Mutating a nanobody against a fructose transporter subunit

The starting design is a 122-residue nanobody, modelled on subunit IIB of a PTS fructose transporter from Psychromonas sp. Every structure and binding effect described here is computed, not measured.

Target sequence: MSYKYLVYNLKDETKDHKMKKILAVTACTAGVAHTYMAAKILEKKAKERGLEIKVEKQGANGIDGRITQQDVEEASGIIFATDVGVTEMERFEGLVSVQGKVKDGIK

Starting nanobody: QVQLQESGGGLVQAGGSLRLSCAASGTLSRLNVMGWYRQAPGKERELVASIFSGGSTSYADSVKGRFTISRDNAKNTVYLQMNSLKPEDTAVYYCAVLQIPFSGGLTMDDYWGQGTQVTVSS

Modelled complex:
Amino acid sequence: MSYKYLVYNLKDETKDHKMKKILAVTACTAGVAHTYMAAKILEKKAKERGLEIKVEKQGANGIDGRITQQDVEEASGIIFATDVGVTEMERFEGLVSVQGKVKDGIK
Amino acid sequence: QVQLQESGGGLVQAGGSLRLSCAASGTLSRLNVMGWYRQAPGKERELVASIFSGGSTSYADSVKGRFTISRDNAKNTVYLQMNSLKPEDTAVYYCAVLQIPFSGGLTMDDYWGQGTQVTVSS
Repeated sequence: MSYKYLVYNLKDETKDHKMKKILAVTACTAGVAHTYMAAKILEKKAKERGLEIKVEKQGANGIDGRITQQDVEEASGIIFATDVGVTEMERFEGLVSVQGKVKDGIK
Repeated sequence: QVQLQESGGGLVQAGGSLRLSCAASGTLSRLNVMGWYRQAPGKERELVASIFSGGSTSYADSVKGRFTISRDNAKNTVYLQMNSLKPEDTAVYYCAVLQIPFSGGLTMDDYWGQGTQVTVSS
């Protein structure tokens, strides 16, 4: 039902930004480009559904978009879109979490 | 893969109460959002209330203080307790579930019920 999506869109539906925040961490063995591509996909999908999202990208050159303690306190859950271990994983203890597969099909 | 079964709609006088229920069948991701939307004749569908699998809730301003969303994760069921109903609450109410990602990649899939009519007479 395509019209339900349009009404669900955050820009058209929220009067004061009521949608809750979710978090994500991306880290891919396929390299930096895939890590940022996964982040962009998650941001696009969340935006389409009126969800606020903050994505931390982890790679050989460090962390881009680091999730803060305040972000964790405000979040309703976290997505791990990772093929490798997550740096400083203990920050996310207690959050409802889900593993999103980072597949060759993210193209 | 997720089917939604709504119940609890009907006709009620202004000031009255109704409780909507929606049971989801199939497998839900650990991180999901269940919610209620409504559409009155000639109007666009609007979000009424939503609840994350972890319990966080959101409400439209027009229903705050009157409606309460809750969920029973063991039954995969979401409820909307509607109190102090007004004629302007008259609409078809739809249950929806957003899966935040499920197996098969970075997709976010949503599923919708058929809707249940709520009519509030003055």

Residues are numbered sequentially along each chain, without an antibody numbering scheme. All three binding loops touch the target. In CDR1, Arg30 hydrogen-bonds to the backbone of target Ser97, and Leu31 rests on target Gly77 and Val96. In CDR2, Phe52 lies against target Lys20, Ile22 and Ser76, with Ser56 hydrogen-bonding to that serine.

In CDR3, Ile100 and Pro101 cover target Ile79, while Leu106 and Met108 lie along the target helix bearing Leu42, Lys45 and Arg49. That arginine also touches nanobody Leu98 and forms a salt bridge with nanobody Asp110. Each mutant alters the nanobody and is compared with the working design, the best found up to that point.

1. What happens on changing leucine 98 to phenylalanine and aspartate 109 to glutamate? Prediction: the calculation disfavors the pair. Of these CDR3 residues, Leu98 lies against target Arg49 and Asp109 only grazes it. Both replacements are larger and might crowd the arginine, but the mutant has no reliable pose in which to check.

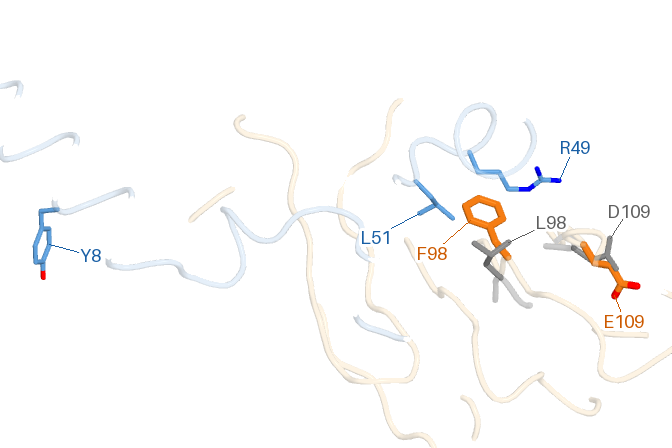
Leucine 98 to phenylalanine and aspartate 109 to glutamate near target Tyr8, Arg49 and Leu51, with old side chains gray, new ones orange and target residues blue. In every panel, a dashed line is a polar contact in that particular model; the description keeps to bonds found in a majority of the models.

2. How does arginine 30 to asparagine fare? Prediction: it is favored by the calculation and becomes the working design. Asn30 keeps the CDR1 hydrogen bond to the backbone of target Ser97, and the backbone of nanobody Thr57 gains one to target Lys20. A short, neutral amide may make the Ser97 bond with less flexibility to give up than arginine.

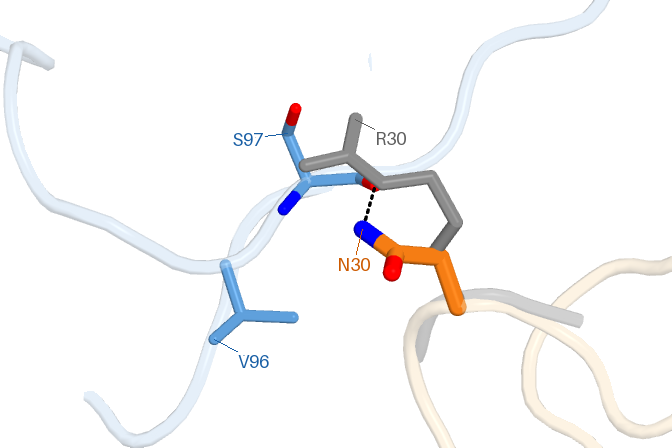
Arginine 30 to asparagine beside target Val96 and Ser97.

3. Next door, what comes of leucine 31 to phenylalanine? Prediction: the calculation strongly disfavors it. Leu31 sits against target Gly77, Val96 and Val98, and the mutant cannot be placed with confidence. A rigid aromatic ring may be the wrong shape for this spot, even though it is hydrophobic.

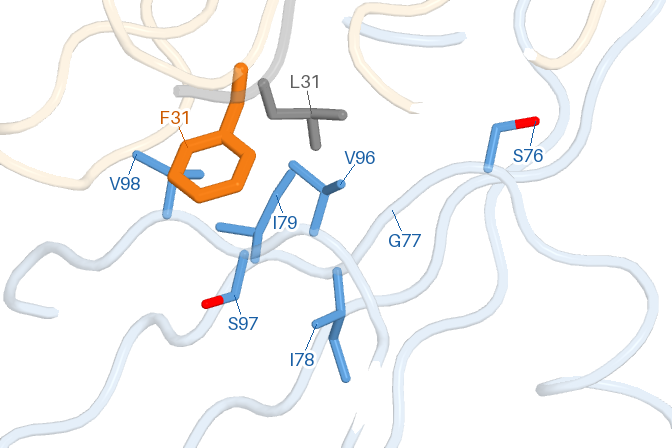
Leucine 31 to phenylalanine, laid onto the earlier design's pose, with target Gly77, Val96, Val98 and their neighbors.

4. What about serine 58 to threonine with leucine 106 to phenylalanine? Prediction: this mutant is favored, and both mutations are carried forward. In CDR3, Leu106 touches target Leu42 and Gly105, whereas Phe106 also reaches target Ala38, Ile41 and Ala81. Position 58 in CDR2 stays at the fringe, while framework Tyr37 and Leu47 pick up the target's N-terminal segment. The ring plausibly fills a hydrophobic patch better, though the two mutations are not separated here.

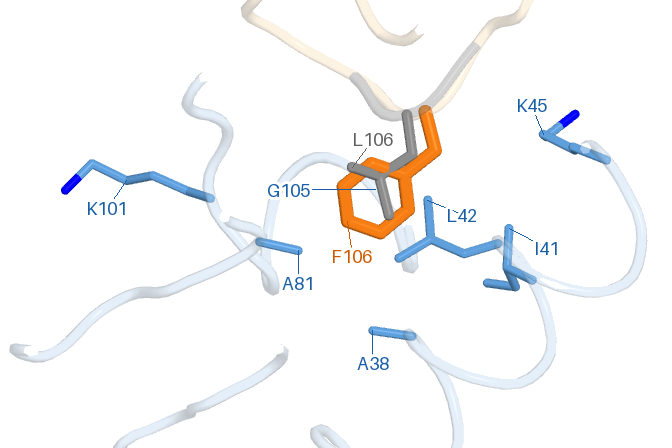
Leucine 106 to phenylalanine among target Ala38, Ile41, Leu42, Ala81 and Gly105.

5. How does the calculation treat leucine 31 to methionine? Prediction: it is heavily disfavored. Met31 keeps target Gly77 and Val96, leaves Val98, and extends to Ile22, Ile78 and Ile79. Meanwhile, nanobody Tyr37 and Ser50 lose hydrogen bonds to the target's N-terminal backbone. Reaching more residues need not mean fitting better, and leucine's compact, branched shape seems to suit this site.

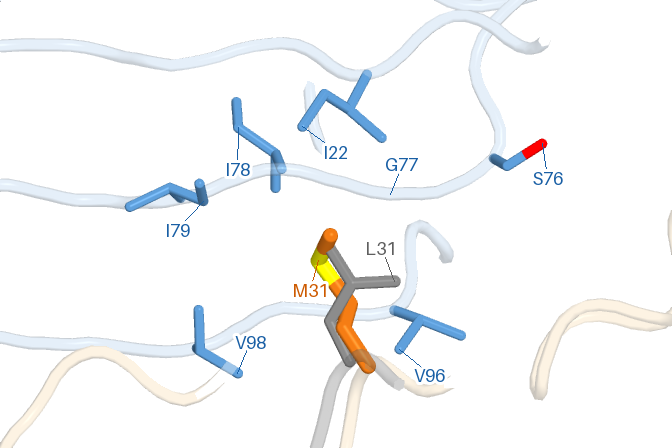
Leucine 31 to methionine with target Ile22, Gly77, Ile78, Ile79, Val96 and Val98.

6. What follows from asparagine 30 to aspartate plus leucine 98 to isoleucine? Prediction: the combination is disfavored by a wide margin. Asp30 loses the bond to the backbone of target Ser97, perhaps because a carboxylate cannot donate hydrogen bonds. Ile98 contacts target Leu6 and Arg49 as leucine does, yet nanobody Tyr37 lets go of target Tyr3. Either mutation could be responsible.

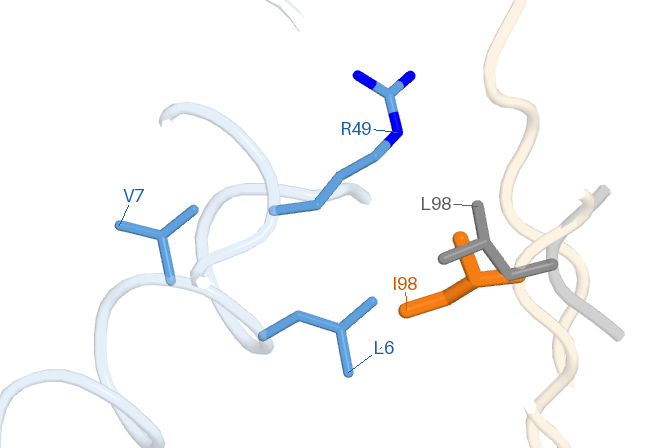
Leucine 98 to isoleucine beside target Leu6, Val7 and Arg49.

7. How does CDR3 respond to isoleucine 100 to phenylalanine and proline 101 to arginine? Prediction: the calculation favors this mutant, making it the working design. Both old residues lie on target Ile79. Phe100 instead meets target Ile22 and Leu51, and Arg101 has no lasting contact. Nanobody Phe102 gains target Val98 and Asp104, and the Phe106 backbone bonds to target Lys45. Removing proline may let the loop resettle while the new ring covers hydrophobic surface, so the credit belongs to the pair.

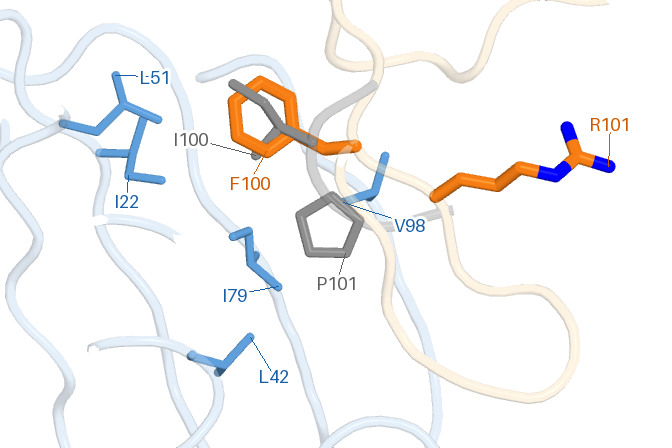
Isoleucine 100 to phenylalanine and proline 101 to arginine, with target Ile22, Leu42, Leu51, Ile79 and Val98.

8. What is the effect of asparagine 30 to isoleucine with phenylalanine 102 to leucine? Prediction: they are strongly disfavored. Ile30 trades the hydrogen bond at target Ser97 for contact with target Val96. In CDR3, Leu102 keeps target Ala81, Gly100 and Asp104 but gives up Ile79, Val98 and Gln99. Leucine probably cannot span the ring's broad footprint, although the mutation at 30 may contribute too.

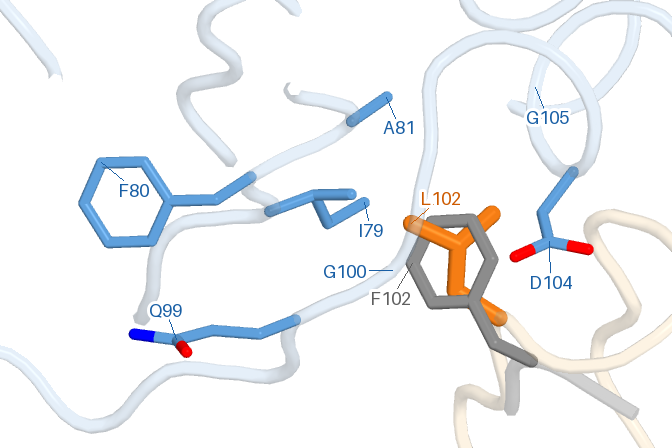
Phenylalanine 102 to leucine near target Ile79, Ala81, Gln99, Gly100 and Asp104.

9. What if the only mutation is phenylalanine 106 to leucine? Prediction: the reversal is disfavored by the calculation. Leu106 retains backbone hydrogen bonds to target Lys45 and Asp104 and still touches target Leu42, but it no longer packs against target Lys45 or Ile79. This isolates the benefit of phenylalanine here, most likely its wider nonpolar surface.

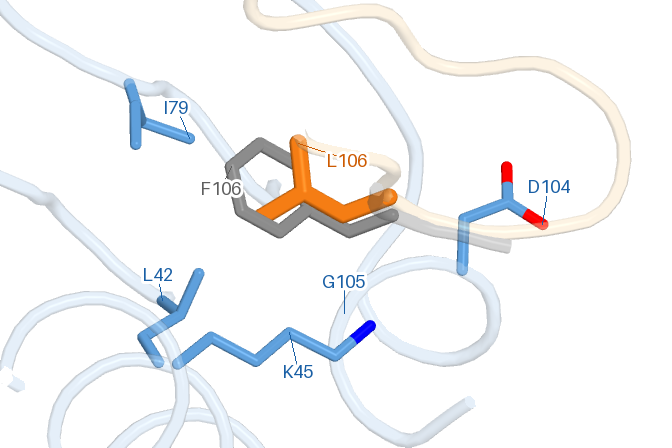
Phenylalanine 106 to leucine with target Leu42, Lys45, Ile79, Asp104 and Gly105.

10. Where do asparagine 30 to aspartate and glycine 104 to proline lead? Prediction: the calculation is essentially indifferent, and the working design stays. Asp30 again loses the bond to target Ser97. Pro104 in CDR3, like glycine, only brushes target Asp104 and Lys107. Unless proline compensates, the Ser97 bond is dispensable. That casts suspicion on Ile98 in mutant 6, although the background differs.

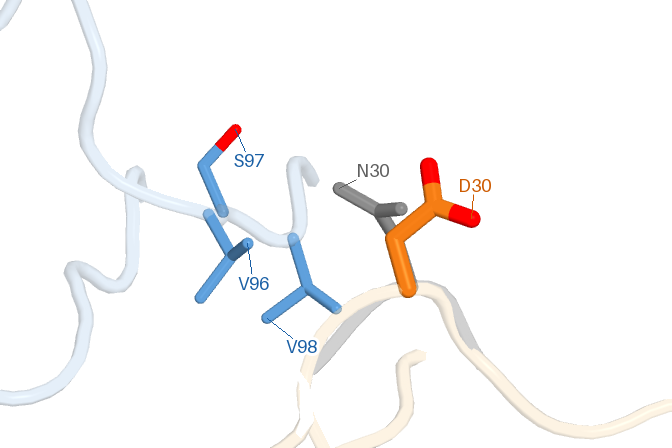
Asparagine 30 to aspartate beside target Val96, Ser97 and Val98.

11. How do serine 56 to threonine and leucine 98 to lysine fare together? Prediction: they are sharply disfavored. Ser56 hydrogen-bonds to target Lys20 and Ser76, while Thr56 merely rests on Lys20. Lys98, like leucine, just grazes target Arg49, but brings a like charge near it. The nanobody shifts, and its Tyr37 loses bonds to the backbone of target Tyr5 and Leu6. Lost bonds and charge repulsion are both plausible causes.

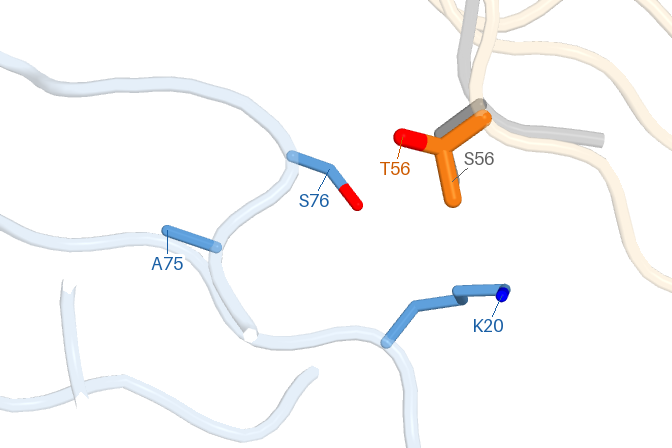
Serine 56 to threonine near target Lys20, Ala75 and Ser76.

12. What results from glycine 54 to leucine with valine 97 to tryptophan? Prediction: the calculation weighs heavily against them. Gly54 in CDR2 has only glancing contact with target Val96, as does Val97 in CDR3 with target Leu6. No dependable pose emerges for the mutant. Light contact need not mean spare room, and the added bulk may distort the nanobody's own loops.

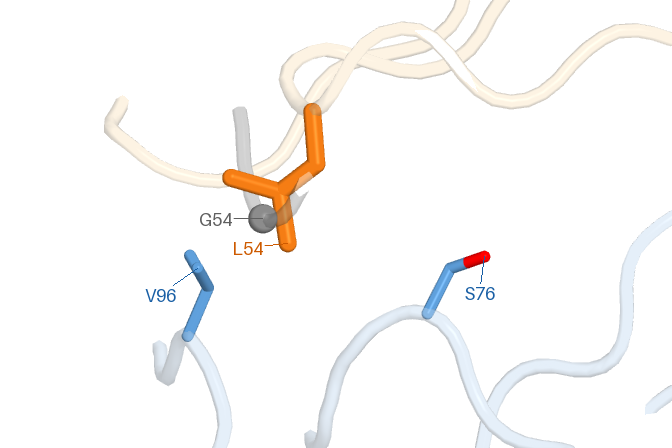
Glycine 54 to leucine near target Ser76 and Val96.

13. What do asparagine 30 to glutamine and leucine 31 to isoleucine do in CDR1? Prediction: this mutant is strongly disfavored. The original residues bond to target Ser97 and rest on target Gly77 and Val98, respectively, while the mutant's placement is uncertain. Isoleucine branches closer to the backbone than leucine. A shape mismatch would agree with the other mutants at 31, but Gln30 cannot be ruled out.

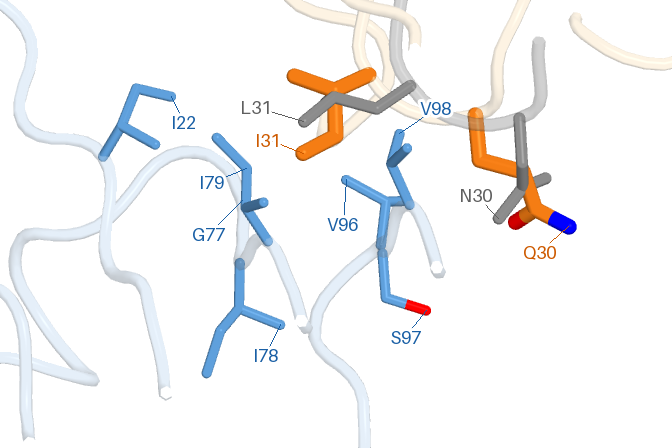
Leucine 31 to isoleucine and asparagine 30 to glutamine, with target Gly77, Val96, Ser97 and Val98.

14. In CDR2, what comes of phenylalanine 52 to methionine and serine 53 to phenylalanine? Prediction: the pair is disfavored by a large margin. Phe52 spans target Val7, Lys20, Ile22 and Ser76, whereas Ser53 scarcely reaches target Val96. Moving the ring along by one position may leave that patch poorly covered, though no trustworthy pose is available to show it.

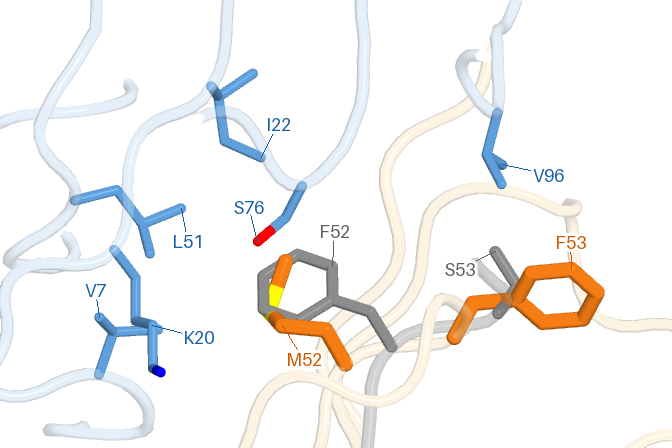
Phenylalanine 52 to methionine and serine 53 to phenylalanine, with target Val7, Lys20, Ile22, Ser76 and Val96.

15. What happens with asparagine 30 to arginine and phenylalanine 106 to leucine? Prediction: the calculation disfavors restoring these starting residues. Arg30 now misses the hydrogen bond to target Ser97. Leu106 touches target Leu42, Ile79 and Ile106 but loses target Lys45, and its backbone bonds move from target Asp104 to Gly105 and Lys107. The result agrees with each mutation's earlier individual comparison.

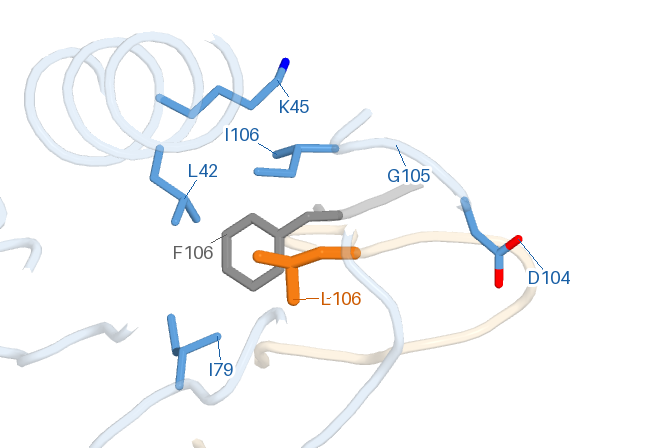
Phenylalanine 106 to leucine with target Leu42, Lys45, Ile79, Asp104, Gly105 and Ile106.

16. And asparagine 30 to arginine with phenylalanine 100 to isoleucine? Prediction: this pairing is strongly disfavored. Arg30 again lacks the bond to target Ser97. Where Phe100 sits against target Ile22 and Leu51, Ile100 only skims target Leu51 and Val98. The drop exceeds that of mutant 15, which shares Arg30, suggesting that the ring at 100 matters.

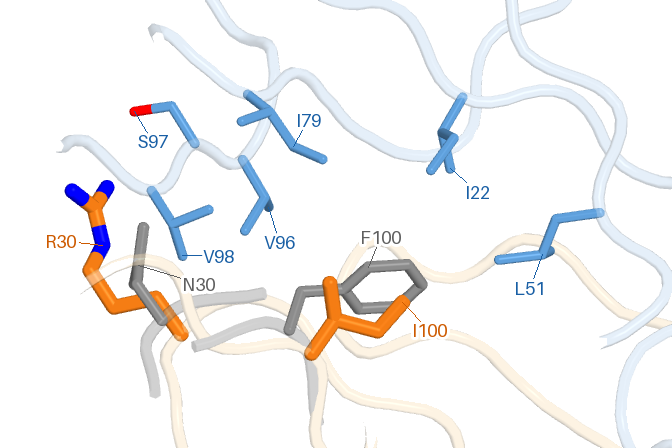
Phenylalanine 100 to isoleucine and asparagine 30 to arginine, with target Ile22, Leu51, Ser97 and Val98.

17. Taken alone, how does leucine 98 to serine fare? Prediction: it is disfavored by the calculation. Both residues only graze target Leu6, Val7 and Arg49. The losses lie elsewhere in CDR3, where Phe100, Phe106 and Met108 stop packing against target Ile22, Lys45 and Ala46, respectively. Leu98 may therefore brace the loop.

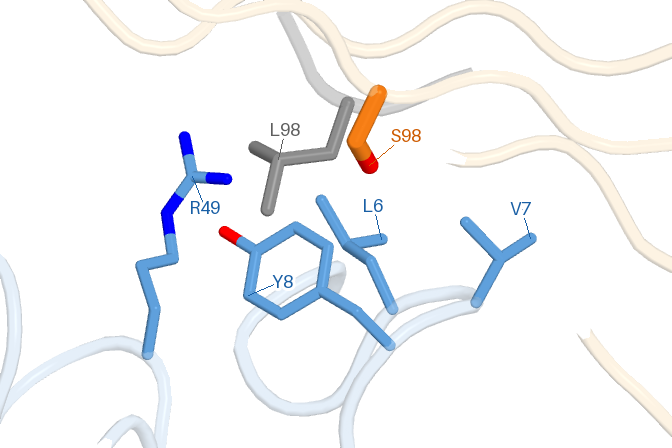
Leucine 98 to serine beside target Leu6, Val7, Tyr8 and Arg49.

18. What about leucine 98 to glutamine? Prediction: the calculation disfavors it too. Gln98 makes the same light contacts and also brushes target Tyr5, but nanobody Phe100 and Phe106 again lose packing against target Ile22 and Lys45. Since glutamine is near leucine in size, the loop appears to depend on leucine's nonpolar character and shape.

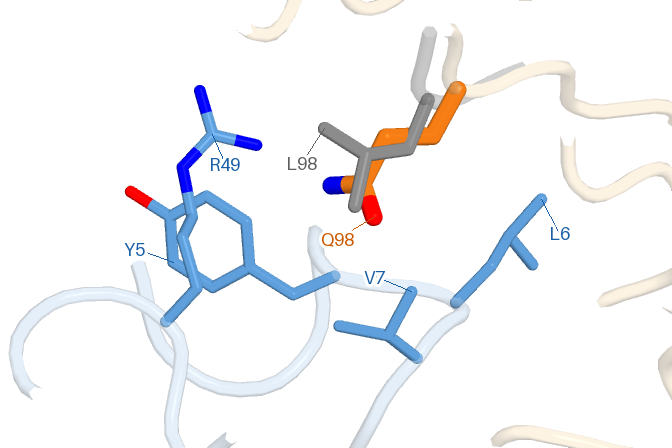
Leucine 98 to glutamine beside target Tyr5, Leu6, Val7 and Arg49.

19. What is the outcome of phenylalanine 102 to serine with phenylalanine 106 to threonine? Prediction: the mutant is disfavored. Ser102 leaves target Ile79 and Ala81 and only skims the stretch from target Val98 to Lys101. Thr106 touches Ile79 and Ala81 instead, but loses target Leu42, Lys45 and its backbone bonds. Small polar side chains probably cover this largely hydrophobic surface poorly.

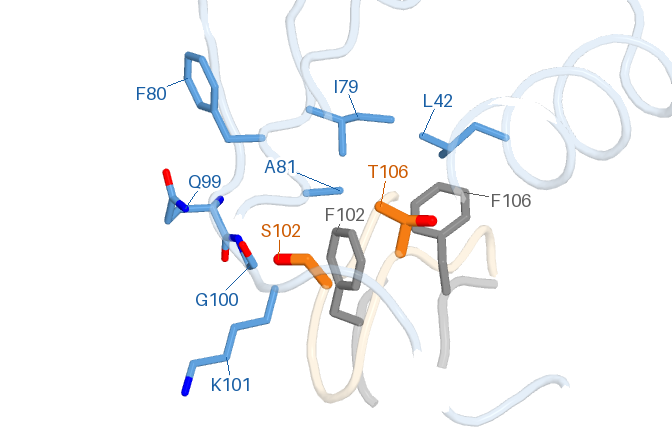
Phenylalanine 102 to serine and phenylalanine 106 to threonine, with target Leu42, Ile79, Ala81, Gln99 and Gly100.

The best design overall is mutant 7, which the calculation strongly favors over the start and models with a confident interface. It carries arginine 30 to asparagine, serine 58 to threonine, isoleucine 100 to phenylalanine, proline 101 to arginine and leucine 106 to phenylalanine.

Final nanobody: QVQLQESGGGLVQAGGSLRLSCAASGTLSNLNVMGWYRQAPGKERELVASIFSGGSTTYADSVKGRFTISRDNAKNTVYLQMNSLKPEDTAVYYCAVLQFRFSGGFTMDDYWGQGTQVTVSS

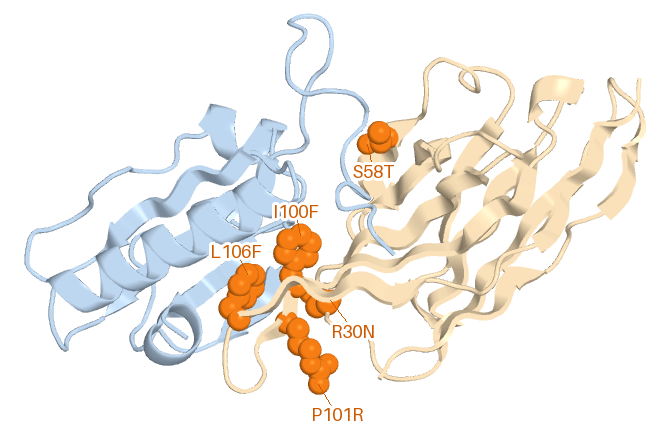
The whole final complex, with the target pale blue, the nanobody pale orange and side chains that differ from the start as orange spheres.

For this target, the predictions favor an aromatic CDR3: Phe100 on target Ile22 and Leu51, Phe102 across target Ile79, Ala81 and Val98, and Phe106 on target Leu42, Lys45 and Ile79. Only the ring at 106 is tested alone. Nanobody Met108 and Asp110 hold target Arg49, and framework Tyr37 and Leu47 hold the target's N-terminal segment, though none of these is varied.

The predictions also favor leucine at nanobody positions 31 and 98, and asparagine over arginine at 30. Paired mutations support keeping Phe52 and the small, hydrogen-bonding Ser56 against target Lys20 and Ser76. The changes to avoid, by these calculations, are smaller replacements for the interface rings, longer or bulkier residues at 31, polar residues at 98, and added bulk at 54 and 97 together.